Q: The target is a Carrier domain-containing protein from Actinomycetes.

Target sequence: MNTTKDRLRRVLVDSLRLPRRPESIPDSGLREELGIDSVMGLEFLIWVENEFGIQIQDEDLNVELVDSLDKLAEYVDSRTAAAAG

Starting binder: SRLRREVEEAEFLWGQYVELFNSSISGDLELALSVGRHMERLLGSIERLERRVKAGGDEELIERVEKLLEEAKRGVEEVRRMLREEIARQAQ

Structure prediction before any mutation:
């Protein structure tokens, strides 16, 4: 059960210094639940790049990508596979 | 219009990068370097957007995107200077 989502939860908590345990982070509705604004989302996504060694496209650097860990994990997995190729 | 929305989005994202860069440069060089790379990429996108906007002939939008482009060019130059200074400072 070592998943991209588990790593994303850790990065989210660490990068934004949230007073929450990673396992308490829900799969969706993150912006509203955690009070994530546009700059916070940008900071998180840049740390995601560093964690996974990928580059997120400028048009994808938005808070909507942050809102679902399922979608973000799919994005990360697809970019990780492309970077390995 | 679509082009107007693209210009507005570029303006917004540029402002977010500036804010994040300024808050990171003195305390987190790794993050500042990453933001700087994104700012250089966005400058390229703004250059391409400016050409598309000029082809459309909307004088007010042309003036707006030209201002954004000038701001972004100056901003990338300043980011590079600040990164060099911070890298040199940390090497001491």
């Amino acid at each position: 059960m070592n998943t991209t989502k588990d790593r994303l939860r850790r990065v989210l908590v660490d990068s934004l210094r949230l007073p929450r345990r990673p396992e308490s982070i829900p799969d969706s509705g993150l912006r509203e639940e955690l009070g994530i604004d546009s700059v916070m989302g940008l900071e998180f996504l840049i740390w995601v790049e560093n964690e996974f060694g990928i580059q997120i496209q400028d048009e994808d650097l938005n808070v909507e990508l942050v809102d679902s860990l399922d979608k973000l994990a799919e994005y990360v997995d697809s970019r990780t596979a492309a970077a390995a190729g | 219009s679509r082009l107007r929305r693209e210009v507005e989005e570029a303006e917004f994202l540029w402002g977010q990068y500036v804010e994040l860069f300024n808050s990171s440069i003195s305390g987190d060089l790794e993050l500042a370097l990453s933001v700087g790379r994104h700012m250089e990429r966005l400058l390229g996108s703004i250059e391409r957007l400016e050409r598309r906007v000029k082809a459309g002939g909307d004088e007010e939008l042309i003036e707006r995107v030209e201002k954004l482009l000038e701001e972004a060019k100056r901003g990338v130059e300043e980011v590079r200077r600040m990164l060099r200074e911070e890298i040199a400072r940390q090497a001491q």

A: The structures are predictions, and each binding outcome is computed from their interfaces rather than measured.

Q: What comes of the first round, with threonine in place of the binder's Phe12 and leucine in place of its Tyr17?

A: Predicted binding is essentially unchanged. Both positions lie in the first helix, but neither version docks convincingly, so there are no contacts to compare. The starting design remains the template, the best design so far.

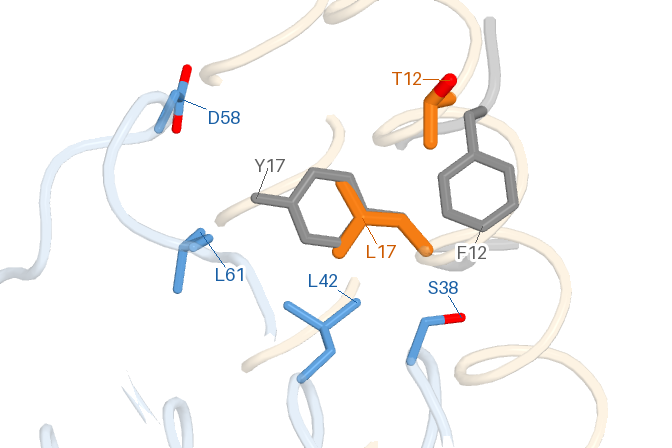
Threonine in place of Phe12 and leucine in place of Tyr17, with old side chains gray, new ones orange, and target Ser38, Leu42, Asp58 and Leu61 blue. These views use one predicted model apiece and draw its polar contacts as dashes; the text follows the consensus of the predictions, so the two can differ.

Q: What about threonine in place of Gln16?

A: That brings a predicted gain and becomes the template. The binder now adopts a definite position, with Thr16 in its first helix resting against the target's helical Ser38, Val39 and Leu42. A short side chain bearing a methyl group may suit this largely nonpolar patch better than long, polar glutamine.

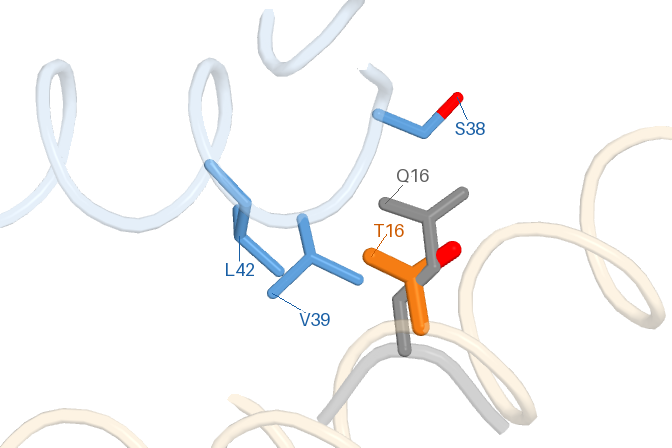
Threonine in place of Gln16, with target Ser38, Val39 and Leu42.

Q: And lysine in place of Glu47, in the binder's second helix?

A: The result is a predicted loss. Glu47 has no consistent partner on the target, yet reversing its charge leaves the docking uncertain. The contacts do not explain why.

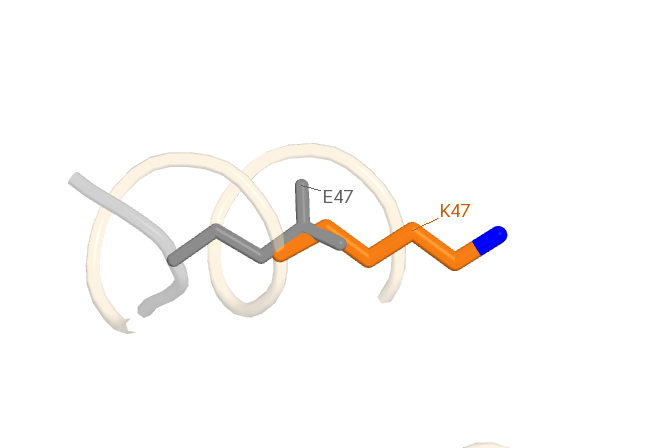
Lysine in place of Glu47, with no target residue near enough to draw.

Q: How does lysine in place of Arg4 fare?

A: It also gives a predicted loss. Arg4, early in the binder's first helix, makes no lasting target contact, and lysine keeps its charge. The placement nevertheless becomes unreliable, for no evident reason.

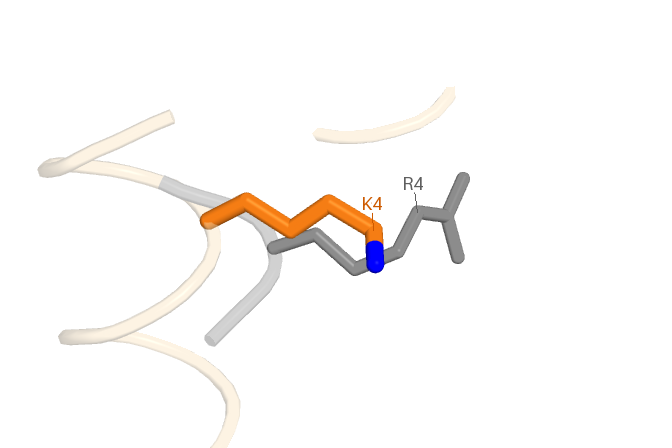
Lysine in place of Arg4, with no target residue close enough to show.

Q: Suppose the binder takes valine in place of Leu13, phenylalanine in place of His38 and methionine in place of Leu42?

A: A large predicted loss follows. In the template, binder Leu13 touches target Leu42. On the binder's second helix, His38 lies against target Ile46 and hydrogen-bonds to target Glu49, while the binder's own Leu42 makes a backbone hydrogen bond to target Asp58. The variant has no dependable placement. Phenylalanine cannot supply histidine's hydrogen bond, but any of these swaps could be responsible.

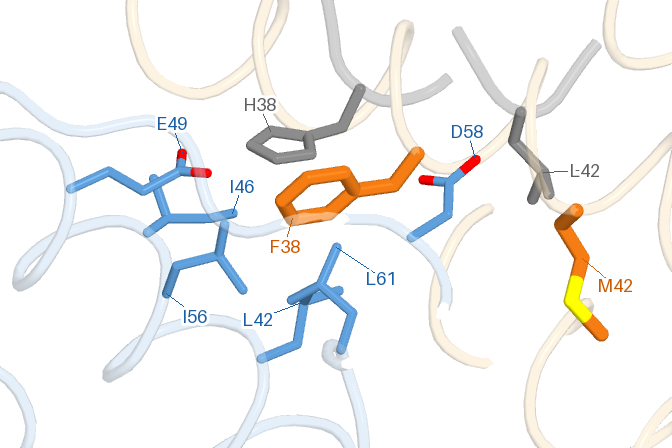
Phenylalanine in place of His38 and methionine in place of binder Leu42, with target residues including Ile46, Glu49 and Asp58.

Q: What does glutamine in place of Arg41 do?

A: It causes a large predicted loss. From the binder's second helix, Arg41 leans on target Gln55, hydrogen-bonds to the backbone of target Ile56 and forms a salt bridge with target Asp58. Glutamine is shorter and neutral, which may be why the docking becomes doubtful.

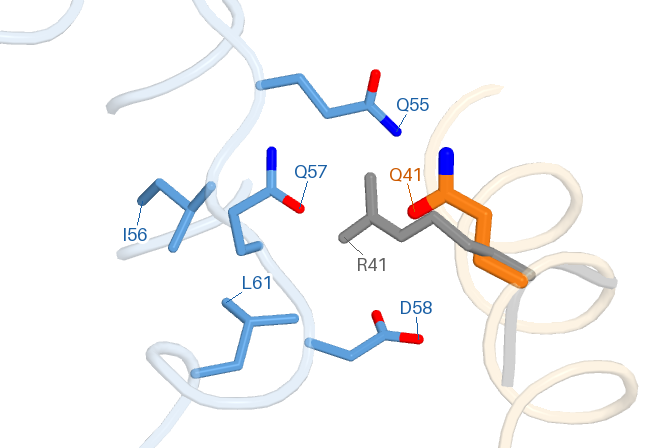
Glutamine in place of Arg41, with target Gln55, Ile56, Gln57, Asp58 and Leu61.

Q: And tyrosine in place of Arg41?

A: Again the predicted loss is large, and no clear binding arrangement emerges. Tyrosine offers bulk and a hydroxyl but cannot form the salt bridge, suggesting that this site favors arginine's combination of reach and positive charge.

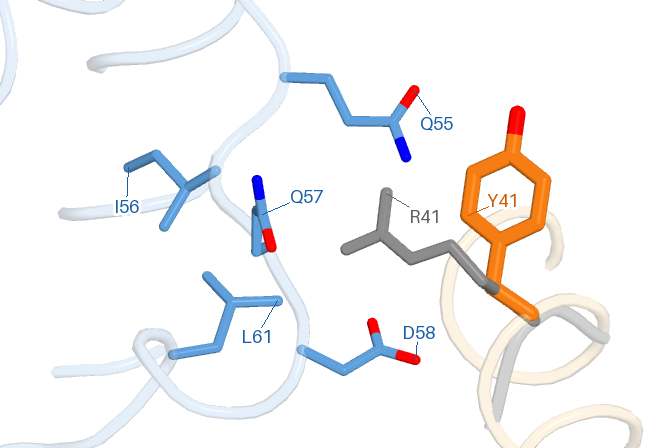
Tyrosine in place of Arg41, with target residues including Gln55, Ile56 and Asp58.

Q: What happens with tyrosine in place of His38?

A: This swap alone produces a large predicted loss. Histidine touches target Ile46 while bonding to target Glu49, whereas the tyrosine variant cannot be placed reliably. Tyrosine can donate a hydrogen bond too, so the trouble may be its size or geometry.

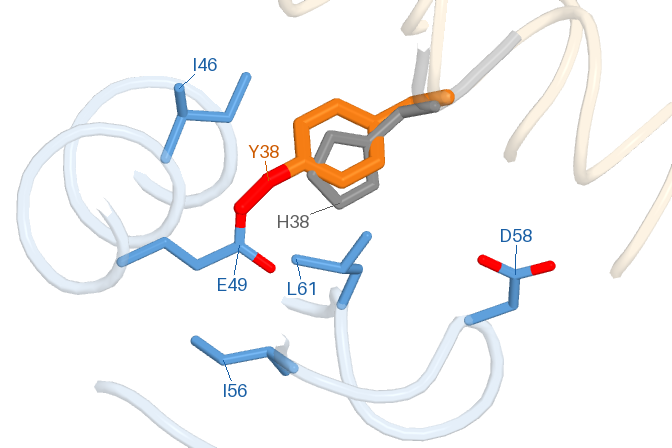
Tyrosine in place of His38, with target residues including Ile46 and Glu49.

Q: How about a round with alanine in place of Glu9 and phenylalanine in place of the binder's Leu42?

A: The pair delivers a large predicted gain, and both enter the template. Binder Phe42 lies against target Asp58, where leucine has a backbone hydrogen bond, while binder Leu13 loses its contact with target Leu42. Position 9, in the first helix, has no regular partner either way. The broad ring may improve the fit, though alanine also favors helices and removes a negative charge against an acidic target. Neither swap can take sole credit.

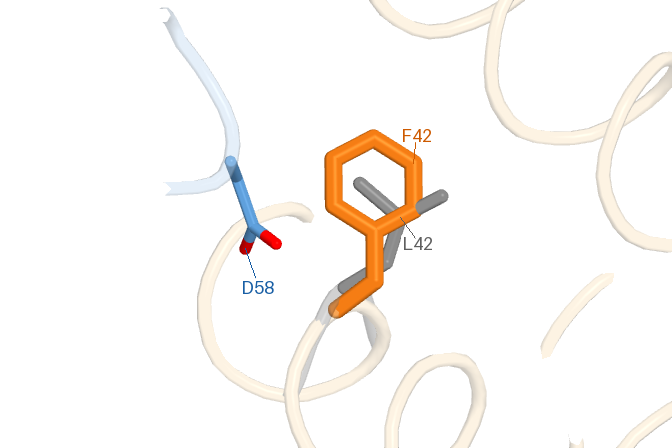
Phenylalanine in place of binder Leu42, with target Asp58.

Q: What follows from alanine in place of Gly27 and serine in place of Phe42?

A: A predicted loss. Binder Ser42 hydrogen-bonds to target Asp58, as binder Tyr17 now does, while position 27, ending the first helix, still has no steady contact. The new bonds may not make up for the ring's packing, although the two swaps are not separated.

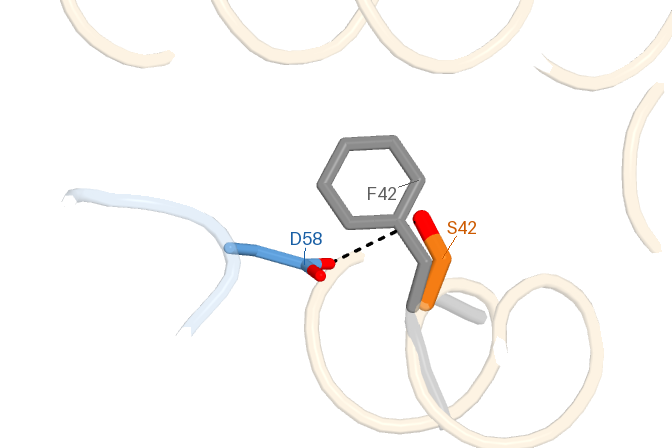
Serine in place of Phe42, with target Asp58.

Q: And lysine in place of Leu20 with asparagine in place of Ser45?

A: The design suffers a large predicted loss. Leu20, in the binder's first helix, nestles among target Val39, Leu42 and Glu43, and Ser45, in its second, hydrogen-bonds to target Asp58. The variant has no settled position. Burying a charge beside nonpolar residues could be costly, as could disturbing serine's bond.

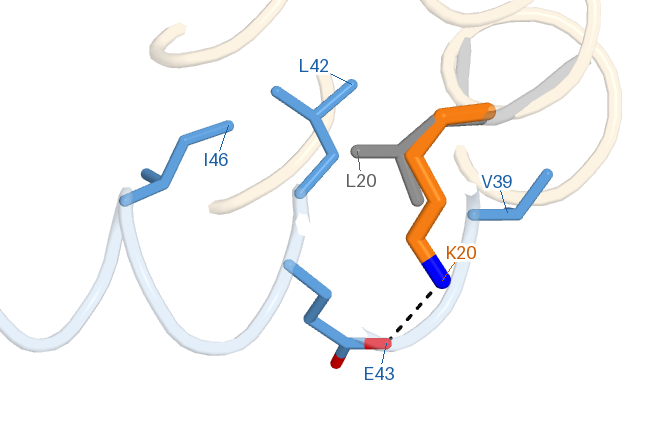
Lysine in place of Leu20, with target Val39, Leu42, Glu43 and Ile46.

Q: What of methionine in place of Tyr17, lysine in place of Glu50 and alanine in place of Gly56?

A: Together they give a large predicted loss. Methionine touches target Leu42 as tyrosine does, and the other two positions, in the binder's second helix, make no persistent contact before or after. Binder Val35 and His38 even add packing against target Ile46 and Glu49, respectively, so the contacts leave this result unexplained.

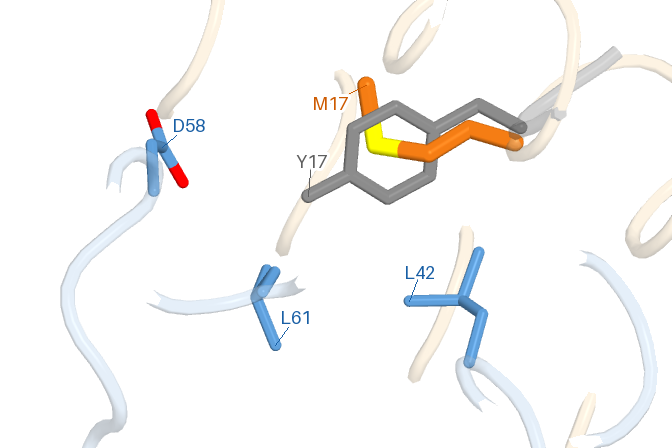
Methionine in place of Tyr17, with target Leu42, Asp58 and Leu61.

Q: How does the binder respond to glutamate in place of Leu20 and methionine in place of Arg41?

A: With a large predicted loss. In this template, leucine covers target Val39, Leu42 and Glu43, and arginine rests on target Gln55. With both replaced, the docking is uncertain. Glutamate may be repelled by target Glu43, but the earlier swaps at binder Arg41 suggest that losing arginine could be enough.

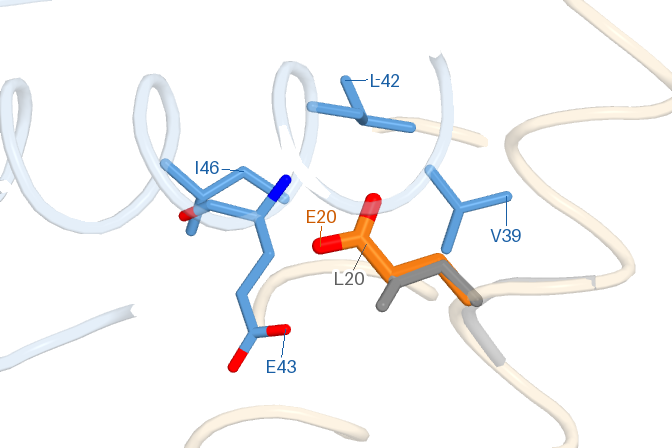
Glutamate in place of Leu20, laid onto the earlier design's pose, with target Val39, Leu42, Glu43 and Ile46.

Q: What about alanine in place of Gly27, asparagine in place of Asp28 and glutamate in place of Arg84?

A: This round yields a predicted gain, and all three join the template. The binder's loop residue 28 only grazes target Trp47 before and after, while position 27 and third-helix position 84 have no stable partners. The contacts offer no explanation. Ala27 appearing here does hint that serine was the costly swap in their earlier pairing.

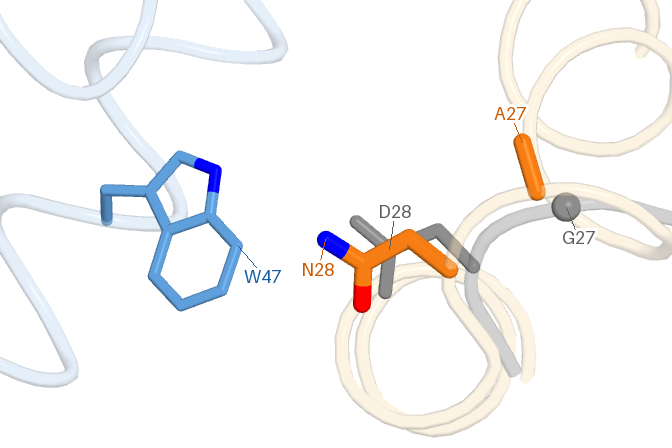
Asparagine in place of Asp28 and alanine in place of Gly27, with target Trp47.

Q: And isoleucine in place of Thr16?

A: That is a predicted loss, though both side chains meet target Ser38, Val39 and Leu42. Since glutamine also does worse than threonine here, the site may prefer a compact residue, with extra nonpolar bulk bringing no benefit.

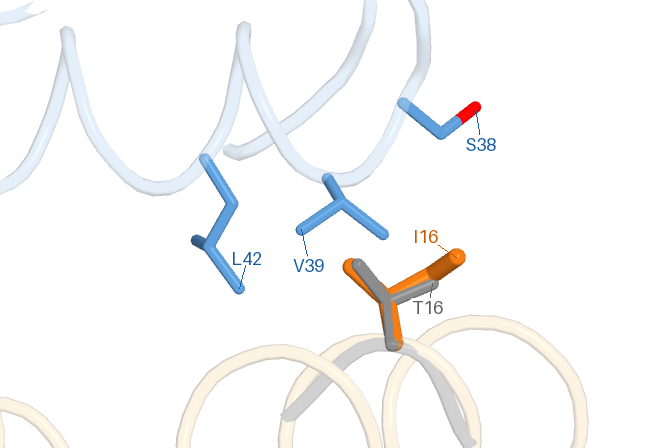
Isoleucine in place of Thr16, with target Ser38, Val39 and Leu42.

Q: What does methionine in place of Tyr17 do by itself?

A: Predicted binding stays about level, so the template keeps tyrosine. Contact with target Leu42 persists, binder Leu13 and His38 reach target Leu61, and binder Leu31 reaches target Ile46, all without a clear benefit. This suggests that the earlier loss with Met17 involves its companion swaps, although the template has since changed.

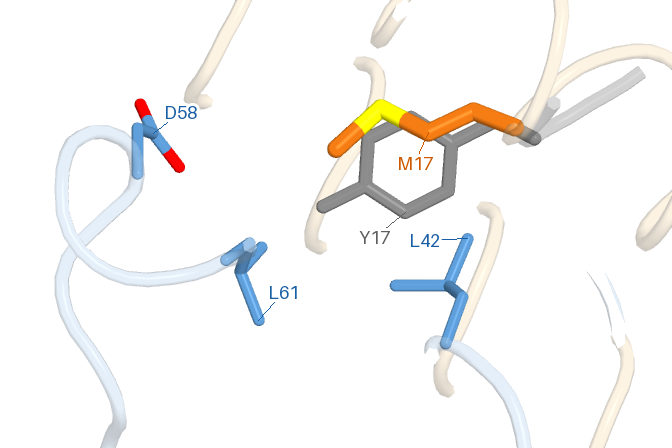
Methionine in place of Tyr17, with target Leu42, Asp58 and Leu61.

Q: And methionine in place of Tyr17 together with threonine in place of Ser45 and glutamate in place of Arg51?

A: There is no appreciable predicted change, and the template stands. Methionine still meets target Leu42, and threonine, which shares serine's hydroxyl, keeps the hydrogen bond to target Asp58. Position 51, in the second helix, has no firm contact either way. Binder Leu13 adds packing with target Leu61, and binder Leu31 and Val35 with target Ile46.

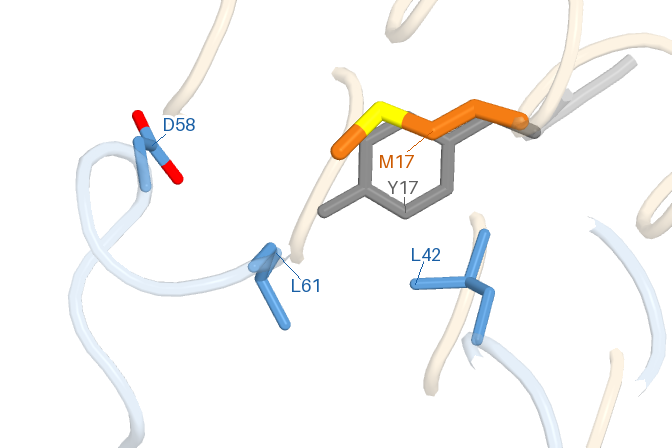
Methionine in place of Tyr17 in the combined variant, with target Leu42, Asp58 and Leu61.

Q: What comes of glycine in place of Ser34, histidine in place of Phe42 and alanine in place of Glu77?

A: The predicted loss is large. Histidine trades phenylalanine's packing for a hydrogen bond to target Asp58, and binder Ser45 loses its own bond there. In the binder's second helix, Ser34 brushes target Ile46 and Asn50, and glycine only the former. Third-helix position 77 remains without a partner. Binder Leu31 and Val35 gain contact with target Ile46, and binder Arg37 forms a salt bridge with target Glu49, but these do not compensate. A polar residue at binder position 42 may again be costly, or glycine may loosen the helix.

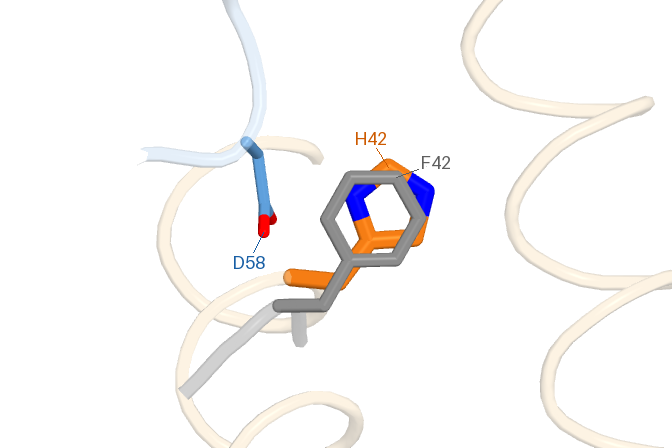
Histidine in place of Phe42, with target Asp58.

Q: How about arginine in place of Leu20, tryptophan in place of Glu30 and tryptophan in place of His38?

A: These bring a large predicted loss. In the template, leucine contacts target Val39, Leu42 and Glu43, the second-helix glutamate lies against target Trp47, and histidine engages target Ile46 and Glu49. The variant finds no convincing placement. Charge at binder position 20 and a larger ring at 38 echo earlier losses, but no swap is isolated.

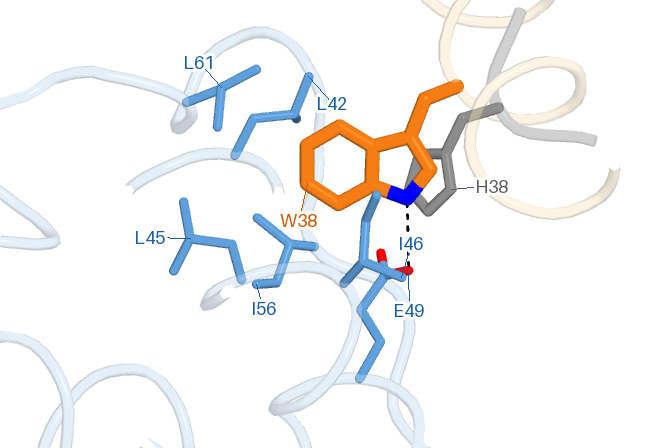
Tryptophan in place of His38, with target residues including Leu42, Ile46 and Glu49.

Q: Which design is best overall?

A: The template carrying Ala9, Thr16, Ala27, Asn28, Phe42 and Glu84. It shows a large predicted gain over the start and has a confidently modelled interface.

Its sequence: SRLRREVEAAEFLWGTYVELFNSSISANLELALSVGRHMERFLGSIERLERRVKAGGDEELIERVEKLLEEAKRGVEEVRRMLEEEIARQAQ

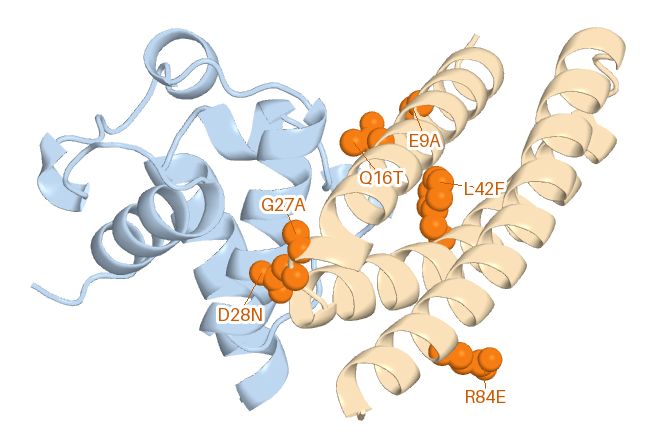
The whole final complex, with the target pale blue, the binder pale orange and side chains that differ from the start as orange spheres.

Q: What does this target want from a binder?

A: The predictions favor two helices sharing the interface. On the binder's first, compact Thr16 and nonpolar Leu20 cover the patch around target Val39 and Leu42. Binder Phe12, Leu13, Tyr17 and Glu19 add packing, with methionine tolerated at 17.

On the second, they favor histidine at 38 for target Ile46 and Glu49, and arginine at 41, which in the final model both touches and hydrogen-bonds to target Gln55. Target Asp58 is best met by phenylalanine at 42 and a small hydroxyl-bearing residue at 45. Binder Glu30 and Leu31 cover target Trp47.

In the binder, the predictions argue against larger side chains at 16 or 38 and against replacing Arg41. Combined swaps also cast doubt on charge at 20 and polar residues at 42. Extra contacts do not ensure a predicted gain, and swaps outside the interface should not be assumed harmless.